The target is the protein TusB from Pectobacterium carotovorum subsp. carotovorum.

Target sequence (residues named without a prefix): MLHTLSCSPYHADLDTLLRGLDKGDALVLLQDGVIAALAGGNIIHRLLDSAVPLYALRPDVVARGMTEQISNSAVLIGYNEFVQLTVEHPQQLAW

Starting antibody Fv (heavy chain H: and light chain L:, each numbered sequentially): VH: QVQLVQSGAEVKKPGASVKVSCKAFGYTFTSYVIHWVRQAPGQGLEWVGWIHPKFGSTRYAQKFQGRVTMTRDTSISTAYMELSRLRSDDTAVYYCARGNIPLGVHAFDYWGQGTMVTVSS VL: DIQMTQSPSSVSASVGDRVTIACQASQSLGDDLNWYQQRPGKAPQLLIYKASSLQSGVPSRFSGSGSGTDFTLTINSLQPEDFATYYCQQLDFYPSTFGGGTKLEIK

Predicted structure:
Amino acid sequence: MLHTLSCSPYHADLDTLLRGLDKGDALVLLQDGVIAALAGGNIIHRLLDSAVPLYALRPDVVARGMTEQISNSAVLIGYNEFVQLTVEHPQQLAW
Amino acid sequence: QVQLVQSGAEVKKPGASVKVSCKAFGYTFTSYVIHWVRQAPGQGLEWVGWIHPKFGSTRYAQKFQGRVTMTRDTSISTAYMELSRLRSDDTAVYYCARGNIPLGVHAFDYWGQGTMVTVSS
Amino acid sequence: DIQMTQSPSSVSASVGDRVTIACQASQSLGDDLNWYQQRPGKAPQLLIYKASSLQSGVPSRFSGSGSGTDFTLTINSLQPEDFATYYCQQLDFYPSTFGGGTKLEIK
Repeated sequence: MLHTLSCSPYHADLDTLLRGLDKGDALVLLQDGVIAALAGGNIIHRLLDSAVPLYALRPDVVARGMTEQISNSAVLIGYNEFVQLTVEHPQQLAW
Repeated sequence: QVQLVQSGAEVKKPGASVKVSCKAFGYTFTSYVIHWVRQAPGQGLEWVGWIHPKFGSTRYAQKFQGRVTMTRDTSISTAYMELSRLRSDDTAVYYCARGNIPLGVHAFDYWGQGTMVTVSS
Repeated sequence: DIQMTQSPSSVSASVGDRVTIACQASQSLGDDLNWYQQRPGKAPQLLIYKASSLQSGVPSRFSGSGSGTDFTLTINSLQPEDFATYYCQQLDFYPSTFGGGTKLEIK
């Protein structure tokens, strides 16, 4: 399953998202969802404890001026890499 | 058993470039980030950056931005670090290390043996 | 950058002693703090991750504690192979940073 978060984690049901993450899944942060990857916060620590690969869309991070504040454990990806993830995970769930 | 094996020692003149390799054994190469760390003689550890082999995504410490390039060849499970415009203070042992463990362990659990790069006149 | 301050910079001890090494971060890390051992001429080896979790294969005489900005590595009943340099590390903040190291020497 490919999970996507495109709104602020403060406006999403983060608890339900985290419960829905299974082995073999991935999480991609898009748009305002990239806020969840800020280093030093409790949101990023909860995401990293889920043990699924964590990606953030680089254009969305750059547009928000957040590049240096993104957790060093999140992988910044471009649109091409995001498309590849959608091919690799035929089932997708938006949050 | 997980192992990272690095290329041999290099002696370079100032202004040259060096490319160090790190071959991975015993695990799925594309599932883990490879970090590069250097240690000048008698000094502590300094993080250079990382590469994620799946997509080739990289992140470099600002100090090295513009001089370092990290690449990989997934067909031979090998990561590379190239440092250009070398100067004498780039003399160090360069390590590769495995990180971003999928089970929530955020540490460097396996290290290469190190590659000494000497930059001298 | 997150500054990582280790103390002491060196310590002399005897086999069988208990040794405590401190690491202080310039910002709260939560529990995102790792400890490495480096023997002379060798690559570092992971001892402790997430402040207190013992890496597989590491002897139980090693333990880690702390959270926030203050962390401690403790070695109980020091063995000859424990004479090395110890580094703390934070990984989550960009760029990743290491402490300056603590050299543990035979008294």

All structures and effects on binding here are a model's predictions, plausible but not measured.

## Variant 1

Q: This variant puts lysine in place of H:Pro102, which grazes Ala51 and Val52, and proline in place of H:His106, which rests on Leu48. Is it predicted to lose affinity?

A: No, predicted affinity is preserved, and the starting design remains the baseline. The new residues only brush Ala51 and Ser73, respectively. H:Ile101 takes over the contact with Leu48, which may make up for the missing histidine.

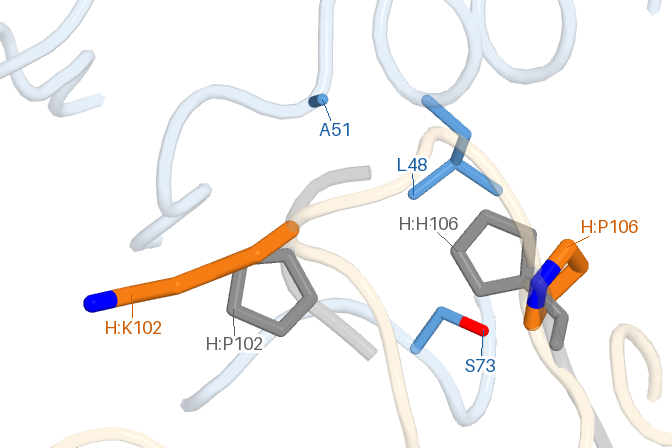
Lysine in place of H:Pro102 and proline in place of H:His106, with old side chains gray, new ones orange, and target Leu48, Ala51 and Ser73 blue. Only one of the repeated predictions is pictured each time, with dashes for its possible hydrogen bonds; the description keeps to bonds found in a majority of the models.

## Variant 2

Q: Tyrosine goes in place of H:Pro102, asparagine in place of L:Leu91 and phenylalanine in place of L:Tyr94. The proline skims Ala51 and Val52, the leucine's backbone hydrogen-bonds to Asn72, and L:Tyr94 lies against Glu68. Which is predicted to bind more strongly, variant or baseline?

A: The variant appears stronger and becomes the baseline. H:Tyr102 packs against Ala51, L:Asn91 hydrogen-bonds to Asn72 and through its backbone to Ser73, and L:Phe94 stays on Glu68. H:His106 shifts from Leu48 to Ser73. Fuller packing and a polar partner for the target's Asn72 loop may both help, though no edit can be credited alone.

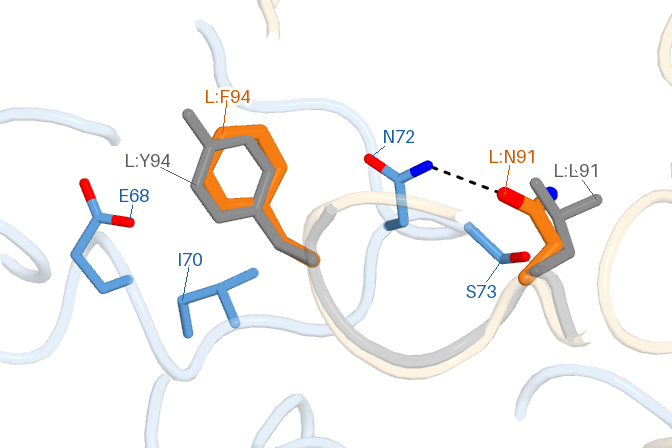
Phenylalanine in place of L:Tyr94 and asparagine in place of L:Leu91, with target Glu68, Asn72 and Ser73.

## Variant 3

Q: Is predicted binding lower or higher with lysine in place of H:Val33, which only just reaches Val75?

A: Slightly higher, and the edit is carried forward. The lysine hydrogen-bonds to the backbone of Asn72 and Ser73, where carbonyl oxygens suit its amino group. Other bonds to Ser73 and Leu76 disappear, perhaps limiting the gain.

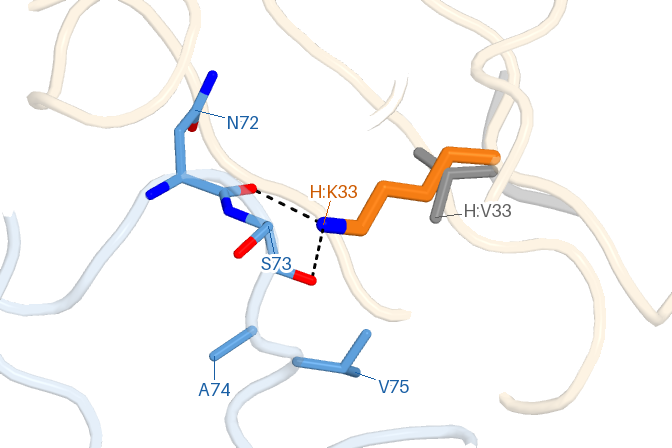
Lysine in place of H:Val33, with target Asn72, Ser73 and Val75.

## Variant 4

Q: Tyrosine goes in place of H:Lys33, histidine in place of H:Val105 and glutamine in place of L:Asp32. The lysine bonds to the backbone of Asn72 and Ser73, the valine touches Leu48, and the aspartate hydrogen-bonds to His45. Is the modelled effect on affinity enhancing, neutral or detrimental?

A: Neutral, so the baseline stands. H:Tyr33 keeps a bond to Ser73 and covers Val75, while H:His105 touches His45 and Leu48 and bonds to Asp49. L:Gln32 meets His45 without a hydrogen bond, and L:Asp92 loses its bond to Ser71. Gains and losses probably cancel.

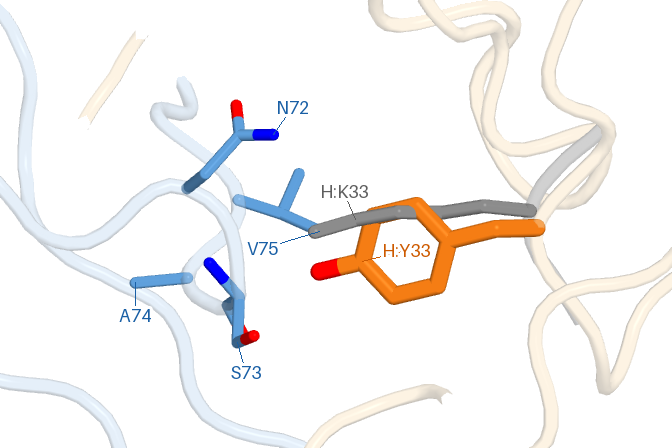
Tyrosine in place of H:Lys33, with target Asn72, Ser73 and Val75.

## Variant 5

Q: What verdict do the predictions give aspartate in place of H:His52, which sits against Val75, together with isoleucine in place of H:Ser57, which brushes Val75 and Leu76?

A: Mildly favourable: predicted binding rises slightly, and both edits join the baseline. H:Asp52 stays on Val75, and H:Ile57 spreads over Val75, Ile77 and Glu81, although H:Lys33 gives up its bond to Asn72. A larger nonpolar side chain plausibly suits this hydrophobic strand, but the two edits are not separated here.

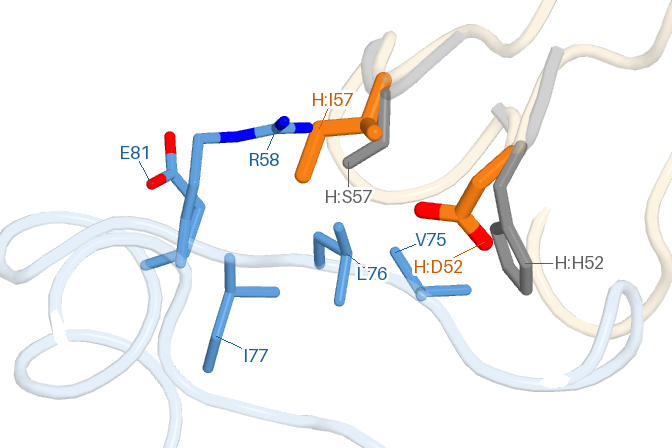
Isoleucine in place of H:Ser57 and aspartate in place of H:His52, with target Val75, Ile77 and Glu81.

## Variant 6

Q: Isoleucine goes in place of H:Phe55, whose ring in CDR-H2 lies among Tyr55, Ile77, Glu81, Gln84 and Leu85 of the target. Does the variant lose predicted affinity?

A: Yes, predicted affinity is lost, and the phenylalanine stays. Isoleucine reaches only the target's Tyr55, while H:Asp52 comes off Val75 and H:Ile57 off Ile77. The shorter, branched side chain seems unable to span this patch between strand and helix.

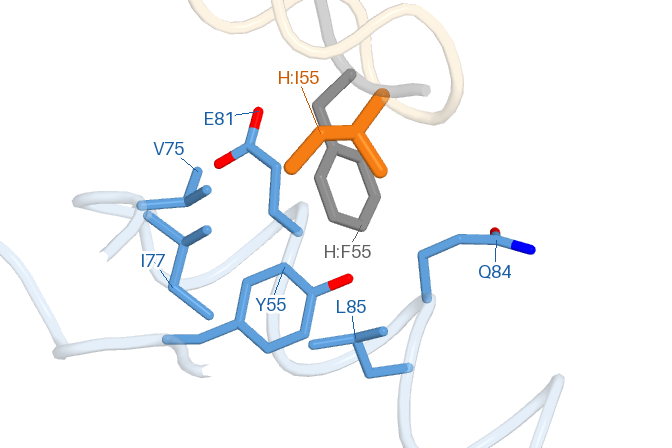
Isoleucine in place of H:Phe55, with target Tyr55, Ile77, Glu81, Gln84 and Leu85.

## Variant 7

Q: Tyrosine goes in place of L:Asp92, a CDR-L3 residue that touches Ala39 and hydrogen-bonds to His45, Ser71 and the backbones of Gly40 and Asn72. Which is expected to bind more strongly, variant or baseline?

A: The baseline, which is kept. The tyrosine actually makes broad contact, packing against Ala39, Gly40, Ile44 and His45 and retaining the hydrogen-bond partners. However, L:Asp32 ends up near the like-charged Asp49, and L:Phe94 moves from Glu68 to Asn72. Fitting the bulky ring may shift the light chain unfavourably.

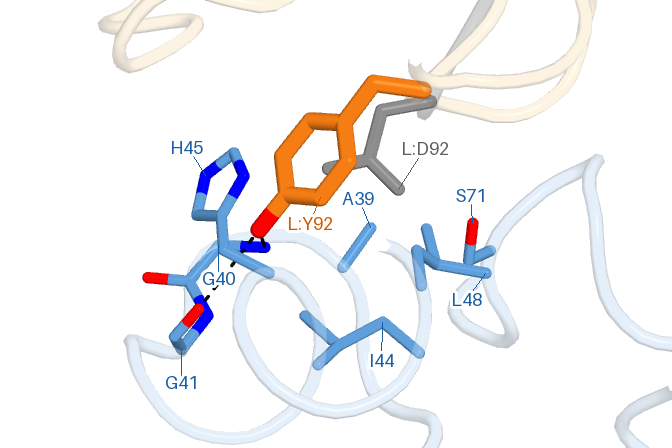
Tyrosine in place of L:Asp92, with target Ala39, Gly40, Ile44, His45 and Ser71.

## Variant 8

Q: This variant has valine in place of H:Asp52, which contacts Val75, and histidine in place of L:Phe94, which contacts Glu68. Is computed binding lower or higher?

A: Lower, so neither edit is kept. H:Val52 still meets Val75, but L:His94 leaves Glu68 to hydrogen-bond with Asn72. In CDR-H3, H:Ile101 loses Ala51 and Val52, and H:Tyr102 slides from Ala51 to Pro53. New hydrogen bonds also form elsewhere, so the contacts do not clearly explain the drop, and either edit could be responsible.

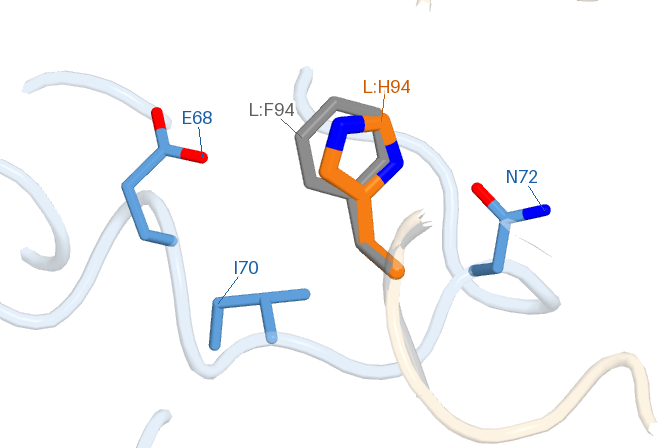
Histidine in place of L:Phe94, with target Glu68, Ile70 and Asn72.

## Variant 9

Q: Asparagine goes in place of H:Asp52, which rests on Val75. Is the predicted effect on affinity enhancing, neutral or detrimental?

A: Neutral, and the aspartate remains. Asparagine makes the same contact, while H:Lys33 regains its bond to Asn72 and H:Arg59 loses one to Ser71. Since the two side chains have nearly the same shape, the negative charge appears unnecessary here.

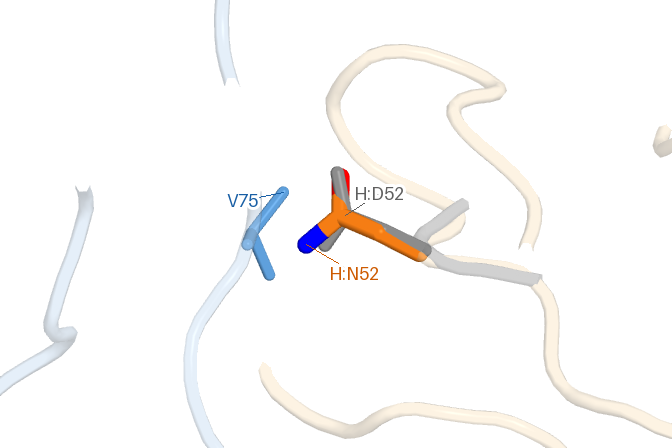
Asparagine in place of H:Asp52, with target Val75.

## Variant 10

Q: Phenylalanine goes in place of H:Lys33, which bonds to the Ser73 backbone, and tyrosine in place of L:Asn91, which bonds to Asn72. What is the verdict?

A: Neutral; predicted binding is flat and the baseline is unchanged. H:Phe33 trades the hydrogen bond for packing against Val75. L:Tyr91 lies along Asn72 and Ser73 and still bonds to Asn72. The added aromatic surface may offset the lost bond and the packing that CDR-H3 gives up at Ala51 and Val52.

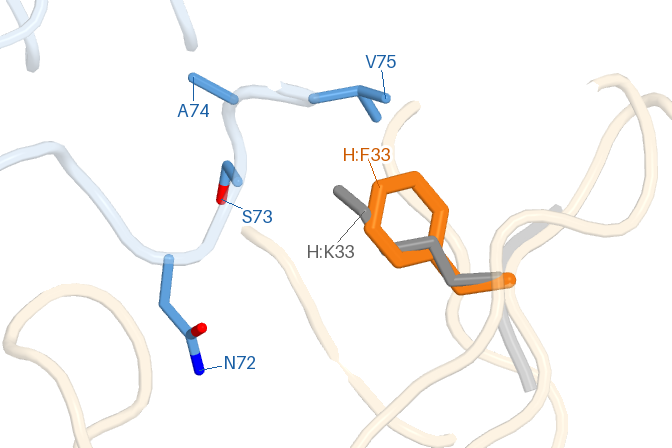
Phenylalanine in place of H:Lys33, with target Asn72, Ser73 and Val75.

## Variant 11

Q: Here the only edit is tyrosine in place of L:Asn91, a hydrogen-bond partner of Asn72. Does the variant lose affinity in the model?

A: No, modelled affinity is preserved, and the baseline stays. The tyrosine again bonds to Asn72 and covers it and Ser73, while H:Ile101 lifts off Ala51 and Val52. Since variant 10 fares alike, lysine and phenylalanine seem interchangeable at H:33, at least alongside this tyrosine.

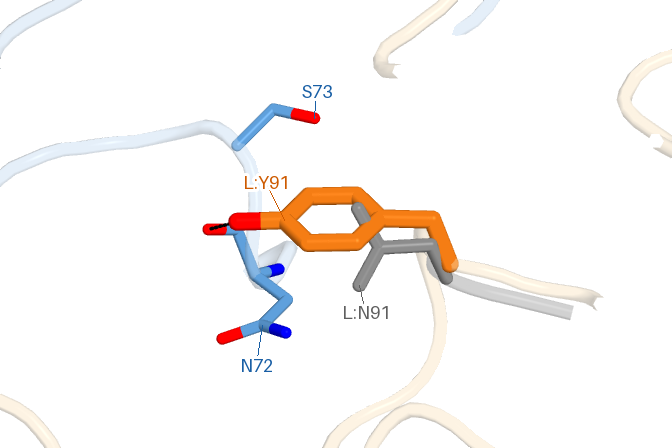
Tyrosine in place of L:Asn91, with target Asn72 and Ser73.

## Variant 12

Q: Serine goes in place of H:Phe55, asparagine in place of H:His106 and glutamate in place of L:Phe94. The old residues cover the patch around Ile77 and Leu85, Ser73, and Glu68, respectively. Which is predicted to bind more strongly, variant or baseline?

A: The baseline, by a wide margin, and the edits are dropped. The variant cannot be placed reliably on the target, so its contacts are unknown. Serine probably leaves the ring's patch bare, and glutamate may repel Glu68, but each edit's share is unresolved.

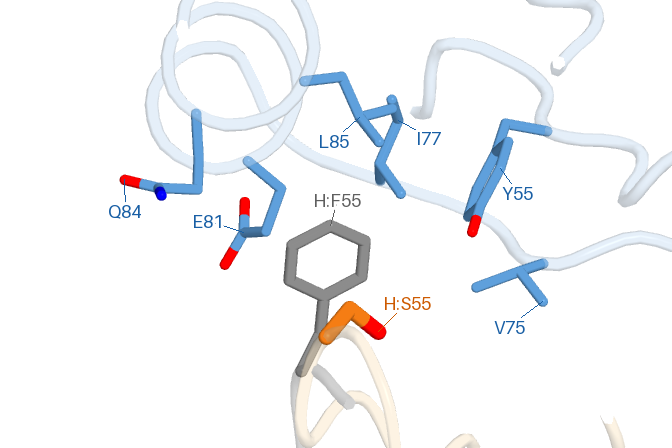
Serine in place of H:Phe55, with target Tyr55, Ile77 and Leu85.

## Variant 13

Q: Methionine goes in place of H:Ile101, asparagine in place of H:Val105 and glutamine in place of L:Asp32. The isoleucine spans Ala51, Val52 and Pro53, the valine meets Leu48, and the aspartate bonds to His45. Is predicted binding lower or higher?

A: Neither; it is essentially the same, and the baseline holds. H:Met101 keeps only Pro53, and L:Gln32 touches His45 without bonding to it. H:Asn105 stays on Leu48 and adds hydrogen bonds to Ser73, which may repay those losses.

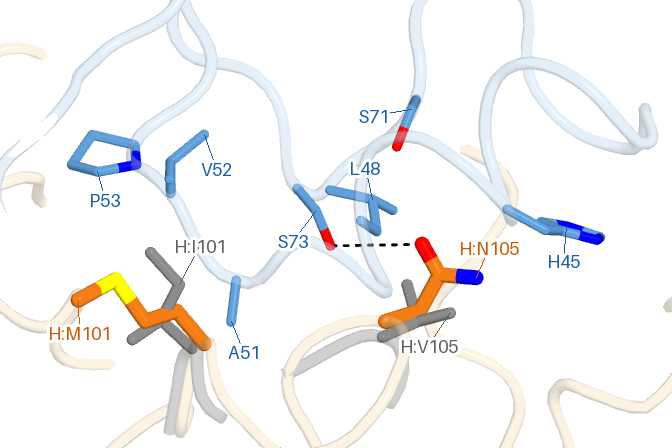
Methionine in place of H:Ile101 and asparagine in place of H:Val105, with target Leu48, Ala51, Pro53 and Ser73.

## Variant 14

Q: This variant puts glycine in place of H:Tyr102, which leans on Ala51, and proline in place of H:Val105, which leans on Leu48. Is the computed effect on affinity enhancing, neutral or detrimental?

A: Detrimental, and both edits are left behind. CDR-H3 sits differently: H:Gly102 and H:Ile101 form backbone bonds to Ser73 and Leu54, and H:Pro105 meets Leu47. H:Ile57 loses Glu81 and H:Ile101 loses Ala51. Glycine loosens a backbone and proline constrains it, so together they may favour a loop shape that fits less well.

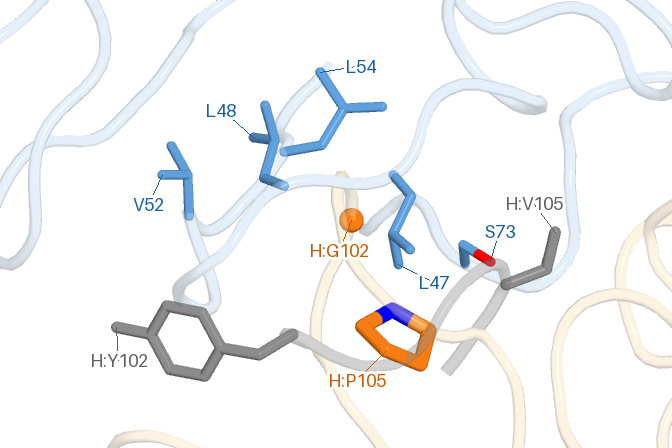
Glycine in place of H:Tyr102 and proline in place of H:Val105, with the old binder overlaid on the new pose beside target Leu47, Leu48, Leu54 and Ser73.

## Variant 15

Q: Methionine goes in place of both H:Val105 and L:Phe93, and tyrosine in place of L:Lys50. The valine touches Leu48, the phenylalanine covers Ala39 and Gly40, and the lysine forms a salt bridge with Asp49. What verdict does this combination earn?

A: Neutral; expected binding is flat, and nothing is carried forward. The salt bridge goes, and both new light-chain residues make only glancing contact. H:Met105 reaches His45 as well as Leu48 and bonds through its backbone to Ser73. Either that compensates, or the lost contacts contribute little.

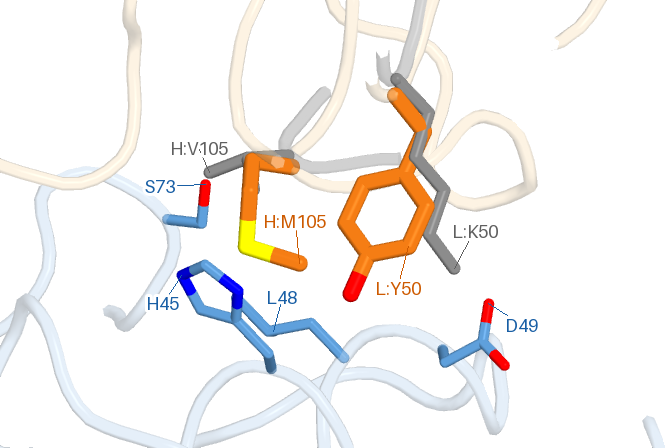
Methionine in place of H:Val105 and tyrosine in place of L:Lys50, with target His45, Leu48, Asp49 and Ser73.

## Variant 16

Q: With histidine in place of H:Lys54, which forms a salt bridge with Glu88, is the binder expected to lose affinity?

A: No, predicted affinity holds, and the baseline keeps its lysine. Histidine hydrogen-bonds to the same glutamate. A polar partner seems sufficient, perhaps because surrounding water weakens the advantage of a full charge pair.

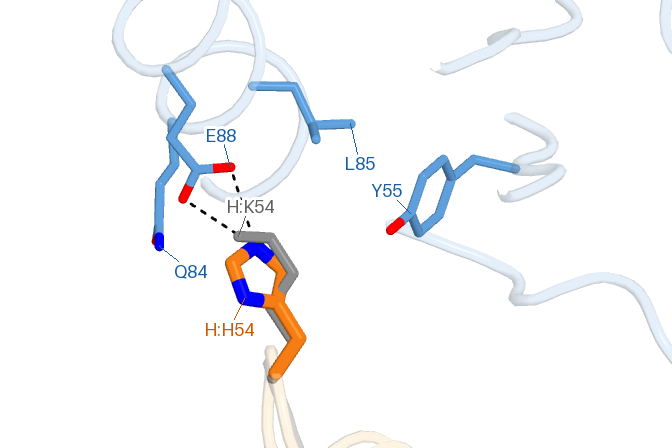
Histidine in place of H:Lys54, with target Gln84, Leu85 and Glu88.

## Variant 17

Q: Arginine goes in place of H:Phe55, which fills the patch around Ile77 and Leu85, and leucine in place of H:Val105, which touches Leu48. Which binds more strongly in the prediction, variant or baseline?

A: Neither; they look equivalent, so the baseline remains. H:Arg55 hydrogen-bonds to the target's Tyr55, lies against Leu85 and forms a salt bridge with Glu88. H:Leu105 covers His45 and Leu48. Unlike isoleucine, arginine may have the reach and polarity to replace lost packing, though the leucine could also be masking a cost.

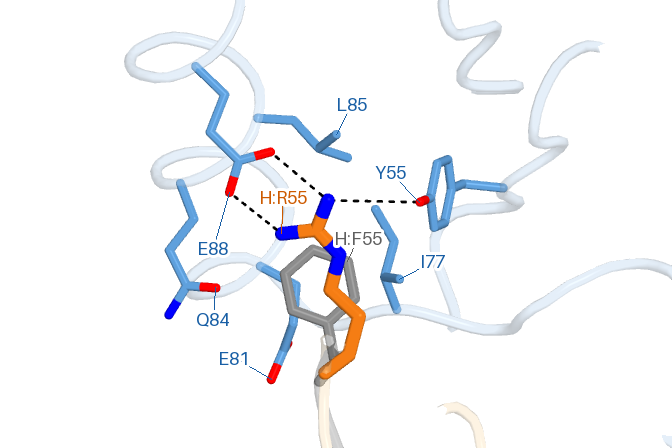
Arginine in place of H:Phe55, with target Tyr55, Leu85 and Glu88.

## Variant 18

Q: Is modelled binding lower or higher with proline in place of H:Ile57, which lies across Val75, Ile77 and Glu81?

A: Essentially the same, and the isoleucine stays. Proline retains only Val75, and H:Phe55 loses Ile77, while H:Lys33 regains its bond to Asn72. Nonpolar contact with Val75 may be most of what this position needs.

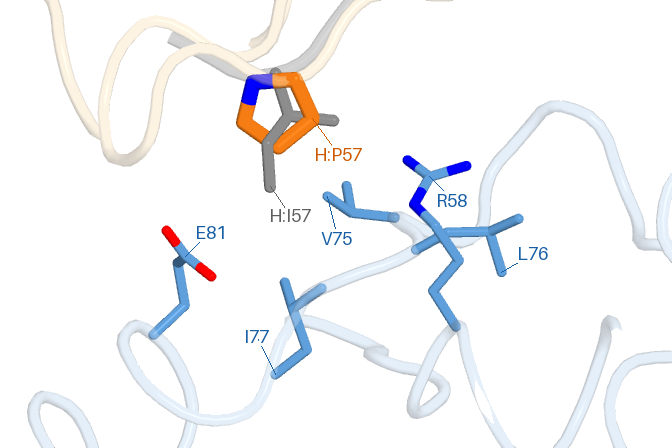
Proline in place of H:Ile57, with target Val75, Ile77 and Glu81.

## Variant 19

Q: Methionine goes in place of H:Asp52, which sits on Val75, and tyrosine in place of H:Gly104, which hardly reaches Leu48. Is the predicted effect on affinity enhancing, neutral or detrimental?

A: Neutral, leaving the baseline as it is. H:Met52 keeps the Val75 contact, and H:Tyr104 packs against His45 and Asp49 and hydrogen-bonds to His45. H:Ile57 loses Glu81. The contacts do not show why the added surface brings no benefit.

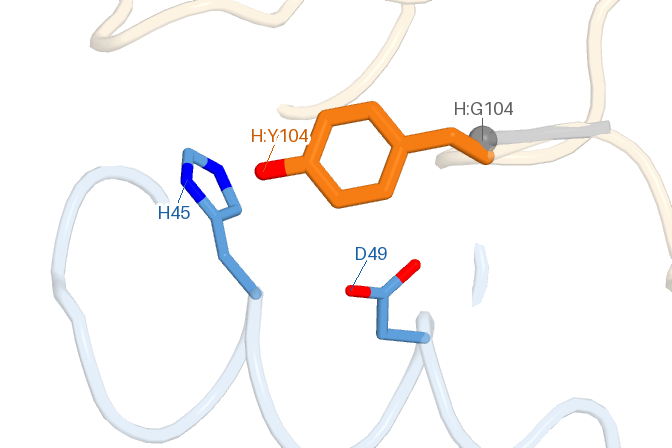
Tyrosine in place of H:Gly104, with target His45 and Asp49.

## The resulting design

The best design overall combines variants 2, 3 and 5, carrying H:Lys33, H:Asp52, H:Ile57, H:Tyr102, L:Asn91 and L:Phe94. It is predicted to bind far better than the start, and its interface is modelled with confidence.

Final sequence: VH: QVQLVQSGAEVKKPGASVKVSCKAFGYTFTSYKIHWVRQAPGQGLEWVGWIDPKFGITRYAQKFQGRVTMTRDTSISTAYMELSRLRSDDTAVYYCARGNIYLGVHAFDYWGQGTMVTVSS VL: DIQMTQSPSSVSASVGDRVTIACQASQSLGDDLNWYQQRPGKAPQLLIYKASSLQSGVPSRFSGSGSGTDFTLTINSLQPEDFATYYCQQNDFFPSTFGGGTKLEIK

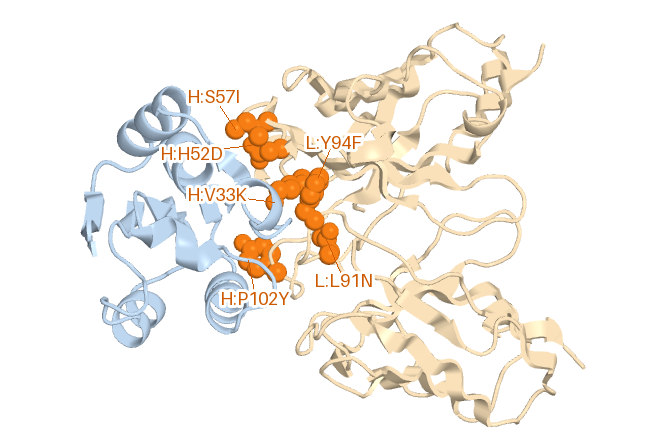
The whole final complex, with the target pale blue, the binder pale orange and the side chains that differ from the start as orange spheres.

## What TusB wants from a binder

The predictions favour a binder that surrounds the target loop at Ser71, Asn72 and Ser73 with hydrogen bonds, here from H:Lys33, H:Trp50, H:Arg59, L:Asn91 and L:Asp92. At L:92, compact aspartate is preferred to tyrosine, whereas L:91 accepts asparagine or tyrosine. At H:33, lysine slightly outdoes valine, and aromatic rings hold level in combination with other edits.

They also favour packing on either side of that loop. H:55 appears to need a large side chain that spans the patch around the target's Tyr55 and Leu85, supported by nonpolar contact with Val75 from H:57. Aromatic residues at H:102 and L:94, against Ala51 and Glu68, belong to the clearest predicted gain, though neither is tested alone. Charge seems dispensable at H:52, and a hydrogen bond to Glu88 serves at H:54.

The predictions argue against isoleucine at H:55 and tyrosine at L:92. Less certainly, because the edits come in groups, they disfavour serine at H:55, histidine or glutamate at L:94, and glycine at H:102 with proline at H:105. Extra contact with the helix around His45 brings no predicted gain in any variant that adds it through H:104, H:105 or L:92.